# Fitting a nanobody to the strands and loops of a MucBP domain

A surface that mixes hydrophobic side chains, carboxylates and exposed backbone poses a chemical problem: a binder must cover the greasy parts while offering partners to the polar groups it deprives of water. The site considered here, on a MucBP domain-containing protein from Lactobacillaceae, was such a surface.

Target sequence: MEKGSVDVIYVDEHGNVLPGGDLTVVKDNVPVGESYSTTQKDFAGYTFVRMGTGSADVSGKVTPGTQHVIYVYSKNLDPVPEIKRGTVTVVYVDE

Starting nanobody: QVQLQESGGGLVQAGGSLRLSCAASGTIRRRIPRGWYRQAPGKERELVAGIETDGSILYADSVKGRFTISRDNAKNTVYLQMNSLKPEDTAVYYCAVTFTFGEDDGPRYGYWGQGTQVTVSS

All structures and outcomes below came from a structural model and were plausible predictions, unconfirmed by experiment. Numbering ran sequentially along each chain, without an antibody scheme.

In the starting complex, the binder's CDR3 laid F99 against target I9, L23, H68 and I70. Binder Y109, G110 and Y111 added packing and hydrogen bonds, while framework residues Q1 and W112 reached target D22 and N16, respectively. Each variant made one edit to the current lead, the best design up to that point, and was compared with it.

## 1. E103I

The CDR3 edit E103I left computed binding about the same. Neither glutamate nor isoleucine held a steady contact with the target, so trading a charge for a hydrophobic group apparently had little to act on. The starting design remained the current lead.

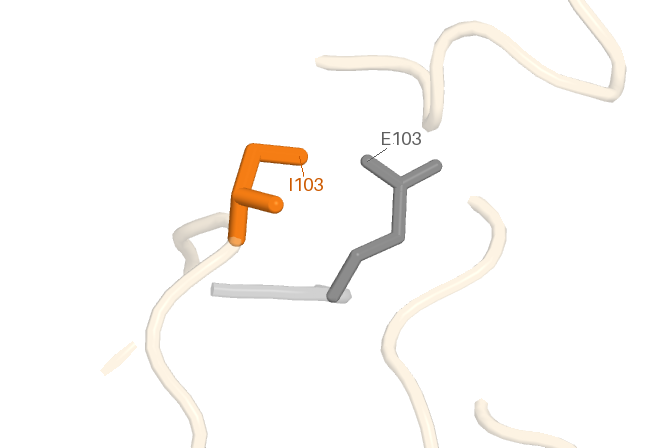
E103I, with the old side chain gray and the new one orange; target residues, blue in close-ups, were too distant to draw. Dashes in these pictures mark polar contacts in a single prediction; the discussion ignores those that don't recur across predictions.

## 2. I32L

With I32L in CDR1, the variant scored far above the starting design and became the current lead. Both isomers only grazed target L23. Elsewhere, binder Q1 exchanged its backbone hydrogen bond to target D22 for a bond to the backbone of target G20. Moving the side-chain branch may have let CDR1 settle differently, but the contacts did not explain so large a gain.

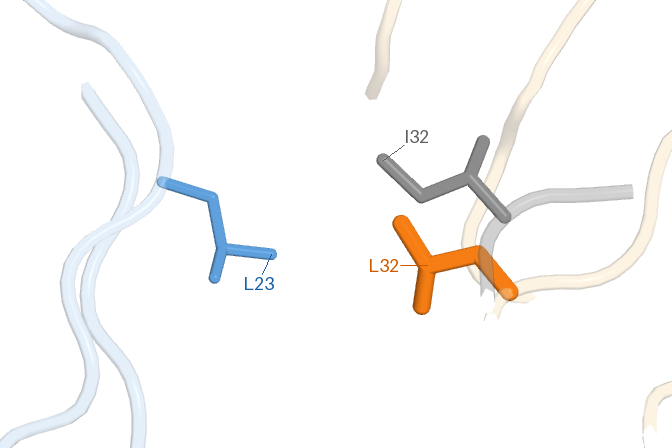
I32L beside target L23.

## 3. Y111M

Computed binding went down sharply with Y111M in CDR3. The tyrosine had rested against target V17 and D22 and hydrogen-bonded to both D22 and the backbone of L23. With methionine, the binder could not be placed reliably. A flexible thioether probably replaced neither the flat ring nor its hydroxyl.

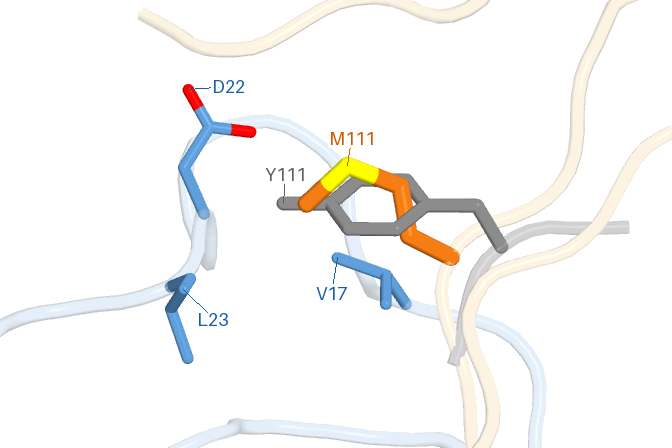
Y111M with target V17, D22 and L23.

## 4. R30F

R30F, in CDR1, underperformed the current lead in silico. Arginine had formed salt bridges with target D7 and D28 while lying against L23 and V25. Phenylalanine made no lasting contact, and binder Q1 lost its packing against target P19. An uncharged ring seemed poorly suited to a position flanked by carboxylates.

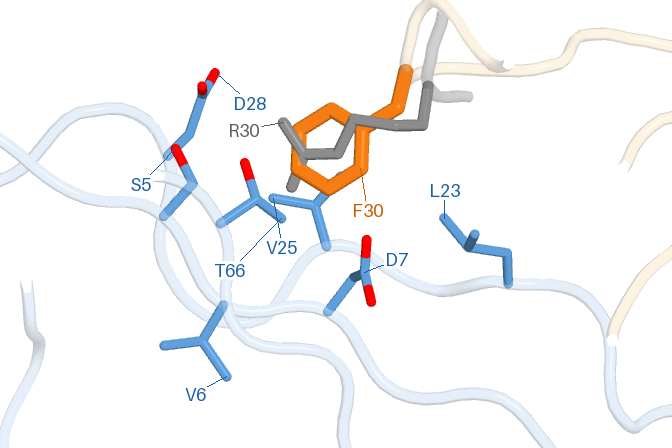
R30F among target residues including D7, L23, V25 and D28.

## 5. Y109F

The CDR3 edit Y109F was expected to give a much weaker binder. Phenylalanine preserved the tyrosine's packing against target V11, G15, G52 and I70, but lost both the packing against T53 and the hydrogen bond to its backbone. Binder R30 gained a contact with target T66. Since the edit removed only a hydroxyl, that group's link to T53 was probably an important anchor.

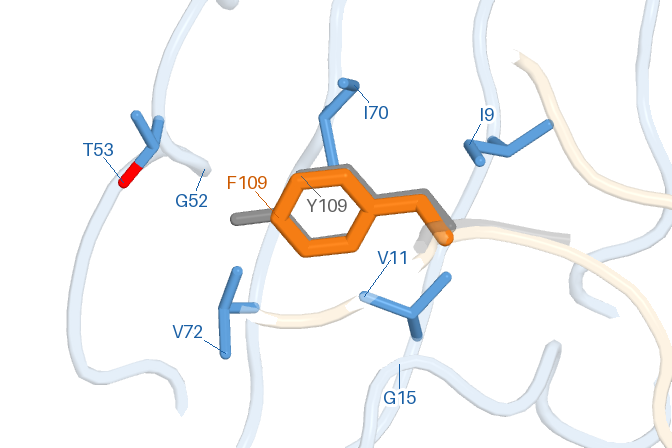
Y109F with nearby target residues, including V11, G15, G52, T53 and I70.

## 6. R30K

The R30K variant was inferior to the current lead by the score. Lysine kept the salt bridge to target D7 but gave up the one to D28 and the packing against L23 and V25. Binder Q1 again lost contact with target P19. Positive charge alone appeared insufficient, perhaps because arginine's longer reach and broad guanidinium group could serve more partners at once.

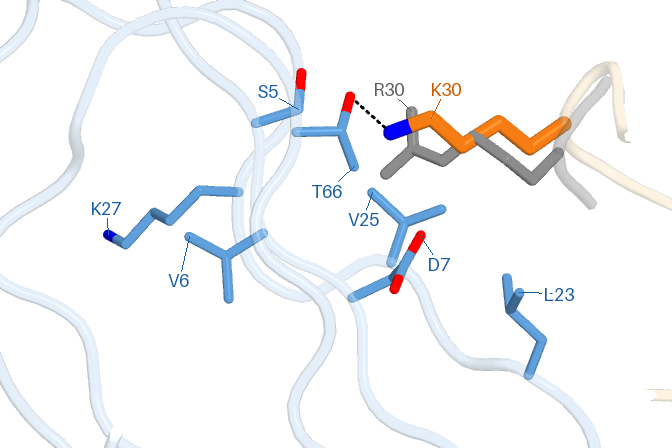
R30K near target residues including D7, L23 and V25.

## 7. Y109L

Y109L scored far below the current lead. Where tyrosine had joined hydrophobic packing to a hydrogen bond with the target T53 backbone, leucine yielded no dependable arrangement of the complex. It was presumably too short to cover the same surface, and its side chain could not hydrogen-bond.

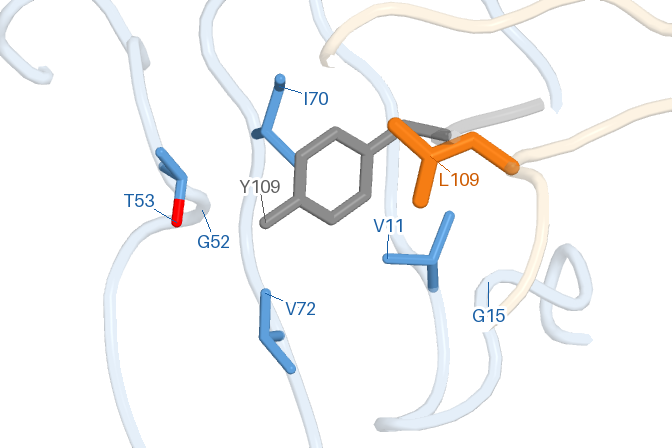
Y109L with target V11, G15, G52, T53, I70 and V72.

## 8. Y109V

With Y109V, computed binding also fell steeply. The binder's placement was uncertain, so no new contacts could be trusted. Small, branched valine lacked the ring that had covered target V11 and I70 and, like phenylalanine and leucine, had no hydroxyl for the T53 backbone. The current lead kept Y109.

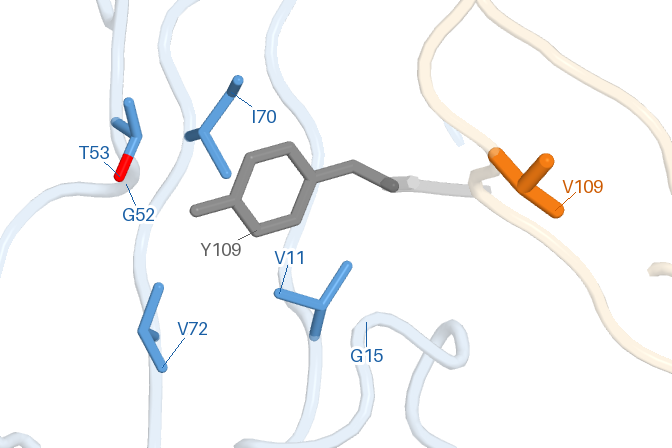
Y109V laid onto the earlier design's pose, near target residues including V11, T53 and I70.

## 9. Y111D

Y111D underperformed by a wide margin in silico. The tyrosine's contacts with target V17, D22 and L23 gave way to a poorly defined complex. Aspartate removed the ring and would have brought negative charge near target D22, although repulsion need not have been the cause, since neutral methionine had also fared badly.

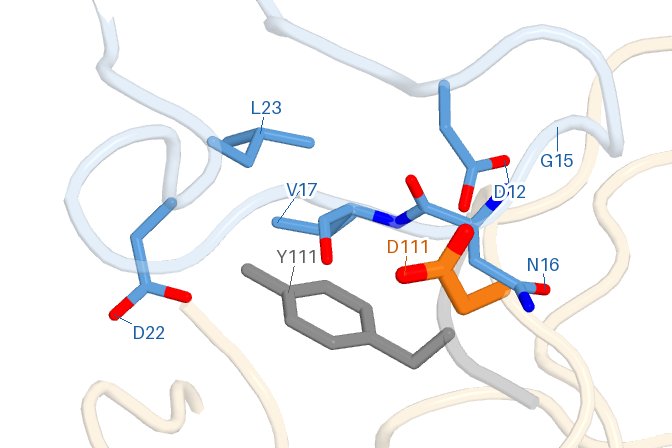
Y111D superposed on the earlier design's pose, with target residues including V17, D22 and L23.

## 10. Y111L

The Y111L variant was predicted to be a far weaker binder. No reliable binding geometry emerged. Leucine could in principle have offered hydrophobic surface to target V17, but its side chain could not reproduce the tyrosine's hydrogen bonds to target D22 and the L23 backbone.

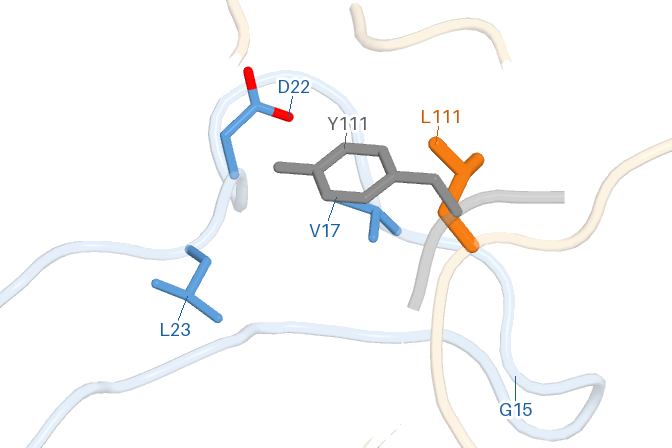
Y111L beside target G15, V17, D22 and L23.

## 11. Y111F

Y111F was greatly inferior by the score. Even with the aromatic ring preserved, the binder found no convincing position on the target. This edit isolated the hydroxyl, suggesting that hydrogen bonding around target D22 and L23 was what all the replacements had lacked. Y111 stayed in the current lead.

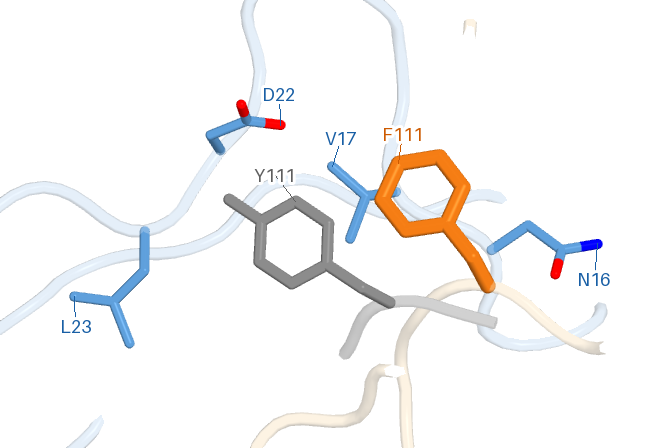
Y111F with target N16, V17, D22 and L23.

## 12. G110T

G110T, in CDR3, scored about level with the current lead and was not adopted. Threonine retained glycine's backbone hydrogen bonds to the backbone of target G15 and V17, but the binder shifted. Its F101 gained packing against target I9, L23 and I70, while its Q1 lost target P19 and G20, and its R30 lost the D7 salt bridge. These gains and losses may have cancelled.

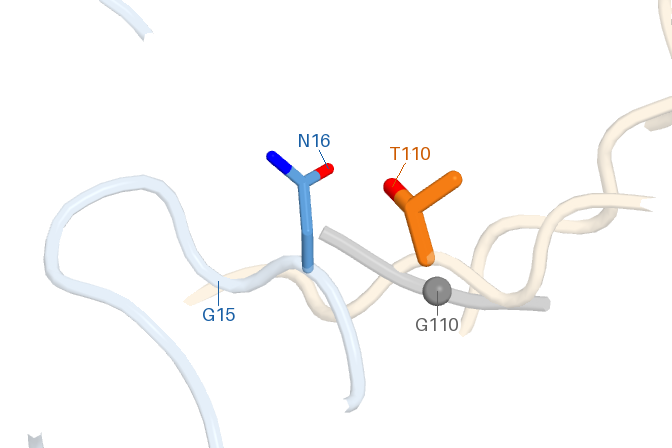
G110T near target G15 and N16, with the old binder laid onto the new pose.

## 13. G110H

Computed binding hardly moved with G110H. Histidine kept the same backbone bonds and added packing against target G15, though the binder sat differently on the target. Main-chain pairing evidently did not require glycine, but the larger side chain brought no net benefit, and G110 was retained.

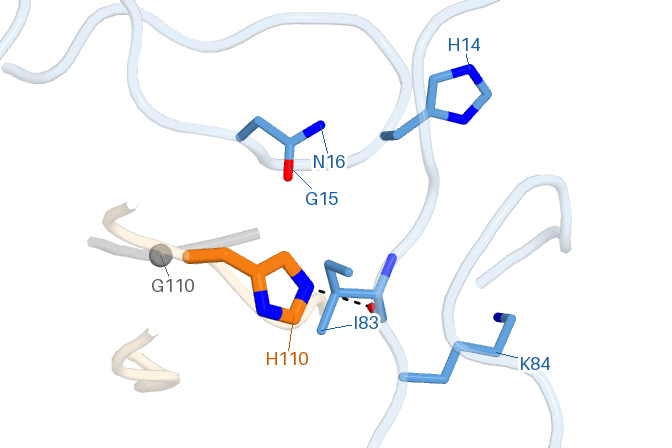
G110H with target H14, G15, N16, I83 and K84, the old binder superposed on the new pose.

## 14. F99L

The CDR3 edit F99L outperformed the current lead in silico and was carried forward alongside I32L. Leucine kept the packing against target H68 and I70 but relinquished I9 and L23. Binder L32, previously just brushing target L23, now packed against it. The smaller side chain may have made room for CDR1, so that fewer contacts at one position allowed a better overall fit.

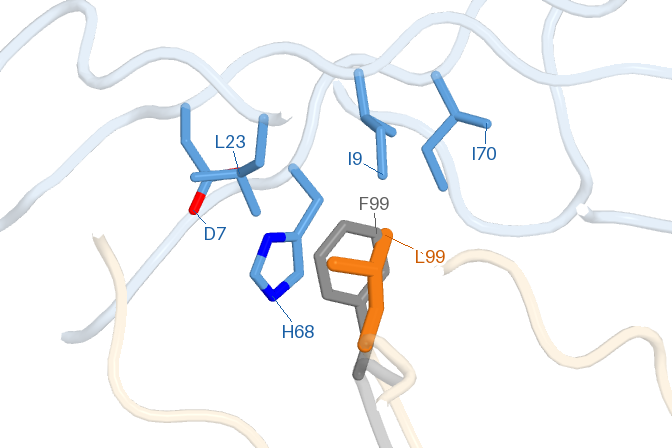
F99L among target D7, I9, L23, H68 and I70.

## 15. D104G

D104G, in CDR3, made no appreciable difference by the score. Neither aspartate nor glycine engaged the target consistently. As at neighboring position 103, removing a negative charge away from the interface seemed to matter little, and the current lead was unchanged.

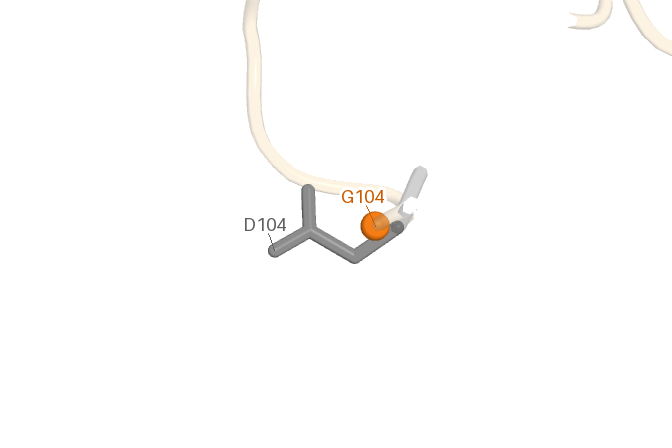
D104G, with no target residue near enough to be drawn.

## 16. G110K

With G110K, computed binding went down markedly. The backbone bonds to target G15 and V17 survived, but the binder shifted. Its L99 gained target L23 and its F101 gained L23 and H68, whereas its R30 lost the D7 salt bridge and L23 packing, and its Q1 lost P19.

Threonine had caused some of the same losses without penalty, so the contacts did not fully explain the drop. Lysine's charge or length may have mattered, as may the presence of L99, which the earlier variants lacked.

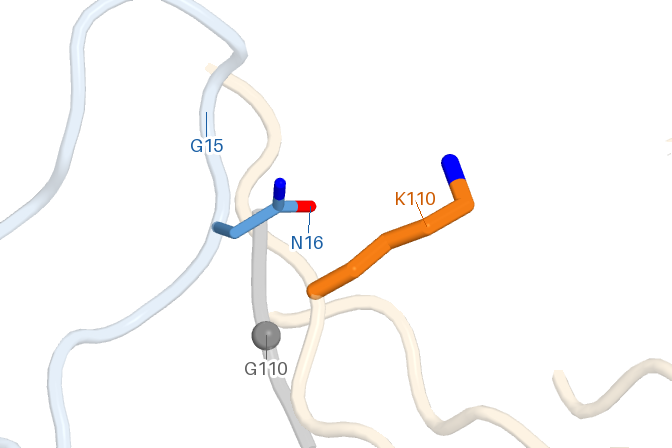
G110K beside target G15 and N16, with the old binder overlaid on the new pose.

## 17. R108T

The CDR3 variant R108T was expected to bind about as well as the current lead and was not kept. Arginine and threonine each only skimmed target G15. Despite sitting next to binder Y109, this side chain appeared to contribute little.

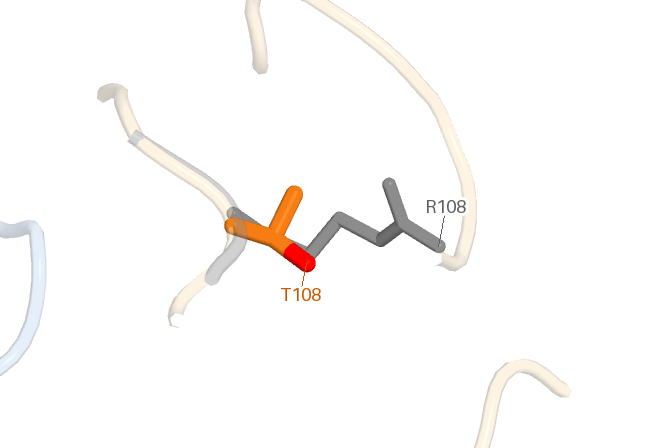
R108T, with no target residue within drawing distance.

## 18. L32N

L32N, in CDR1, scored far below the current lead. Leucine's packing against target L23 dwindled to a glancing contact, and binder R30 lost target V25 and the D28 salt bridge. New packing of binder R29 against target V25 and binder L99 against L23 did not compensate. A polar amide probably suited this hydrophobic spot poorly and unsettled the surrounding loop.

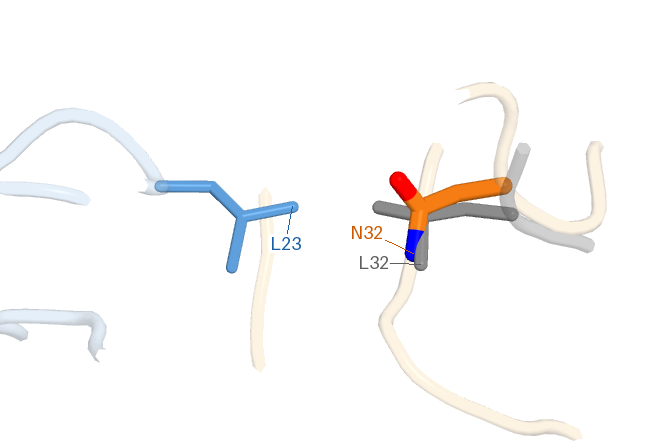
L32N next to target L23.

## 19. R30H

R30H was expected to make a weaker binder and was set aside. Histidine preserved arginine's packing against target L23 and V25 but formed neither salt bridge, and binder W112 lost contact with target N16. Shorter and mostly neutral, histidine apparently supplied the packing without the charge, much as lysine had supplied the charge without the packing.

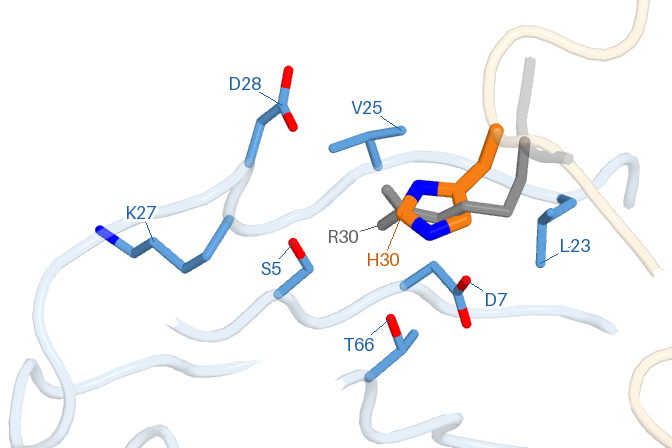
R30H among target residues including D7, L23, V25 and D28.

## What the target wanted from a binder

The best design carried I32L and F99L. It scored far above the starting nanobody, and its interface was predicted with moderate confidence.

Final sequence: QVQLQESGGGLVQAGGSLRLSCAASGTIRRRLPRGWYRQAPGKERELVAGIETDGSILYADSVKGRFTISRDNAKNTVYLQMNSLKPEDTAVYYCAVTLTFGEDDGPRYGYWGQGTQVTVSS

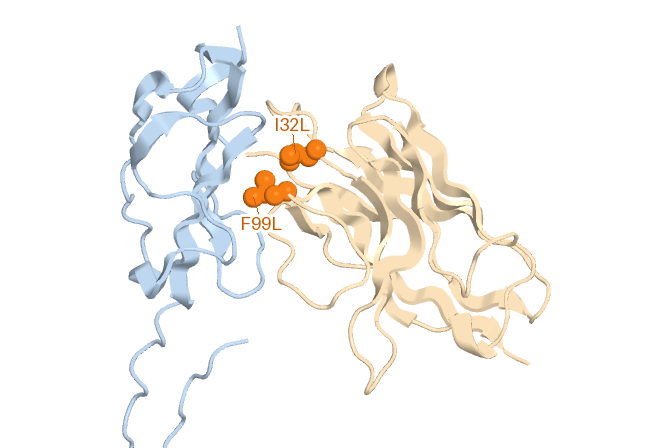
The final complex, with the target pale blue, the binder pale orange and the side chains changed by I32L and F99L as orange spheres.

The predictions favored tyrosine at binder positions 109 and 111, where each combined packing with hydrogen bonding. Y109 covered the patch around target V11 and I70 and bonded to the T53 backbone. Y111 lay against target V17 and bonded to D22 and the L23 backbone. Every replacement tried, even phenylalanine, was heavily disfavored. Between them, position 110 paired with the target's main chain: glycine sufficed, threonine and histidine were tolerated with altered poses, and lysine was one to avoid, at least alongside L99.

At binder position 30, the predictions favored arginine, the only residue tried that both bridged target D7 and D28 and packed against L23 and V25. Leucine was preferred over isoleucine or asparagine at position 32, facing target L23, and over phenylalanine at position 99, facing H68 and I70. Binder Q1, P107 and W112 added contacts whose importance went untested, while edits at 103, 104 and 108 changed little. Overall, the modelled site rewarded well-fitted leucines over its hydrophobic side chains and penalized removing the partners of its carboxylates and exposed backbone.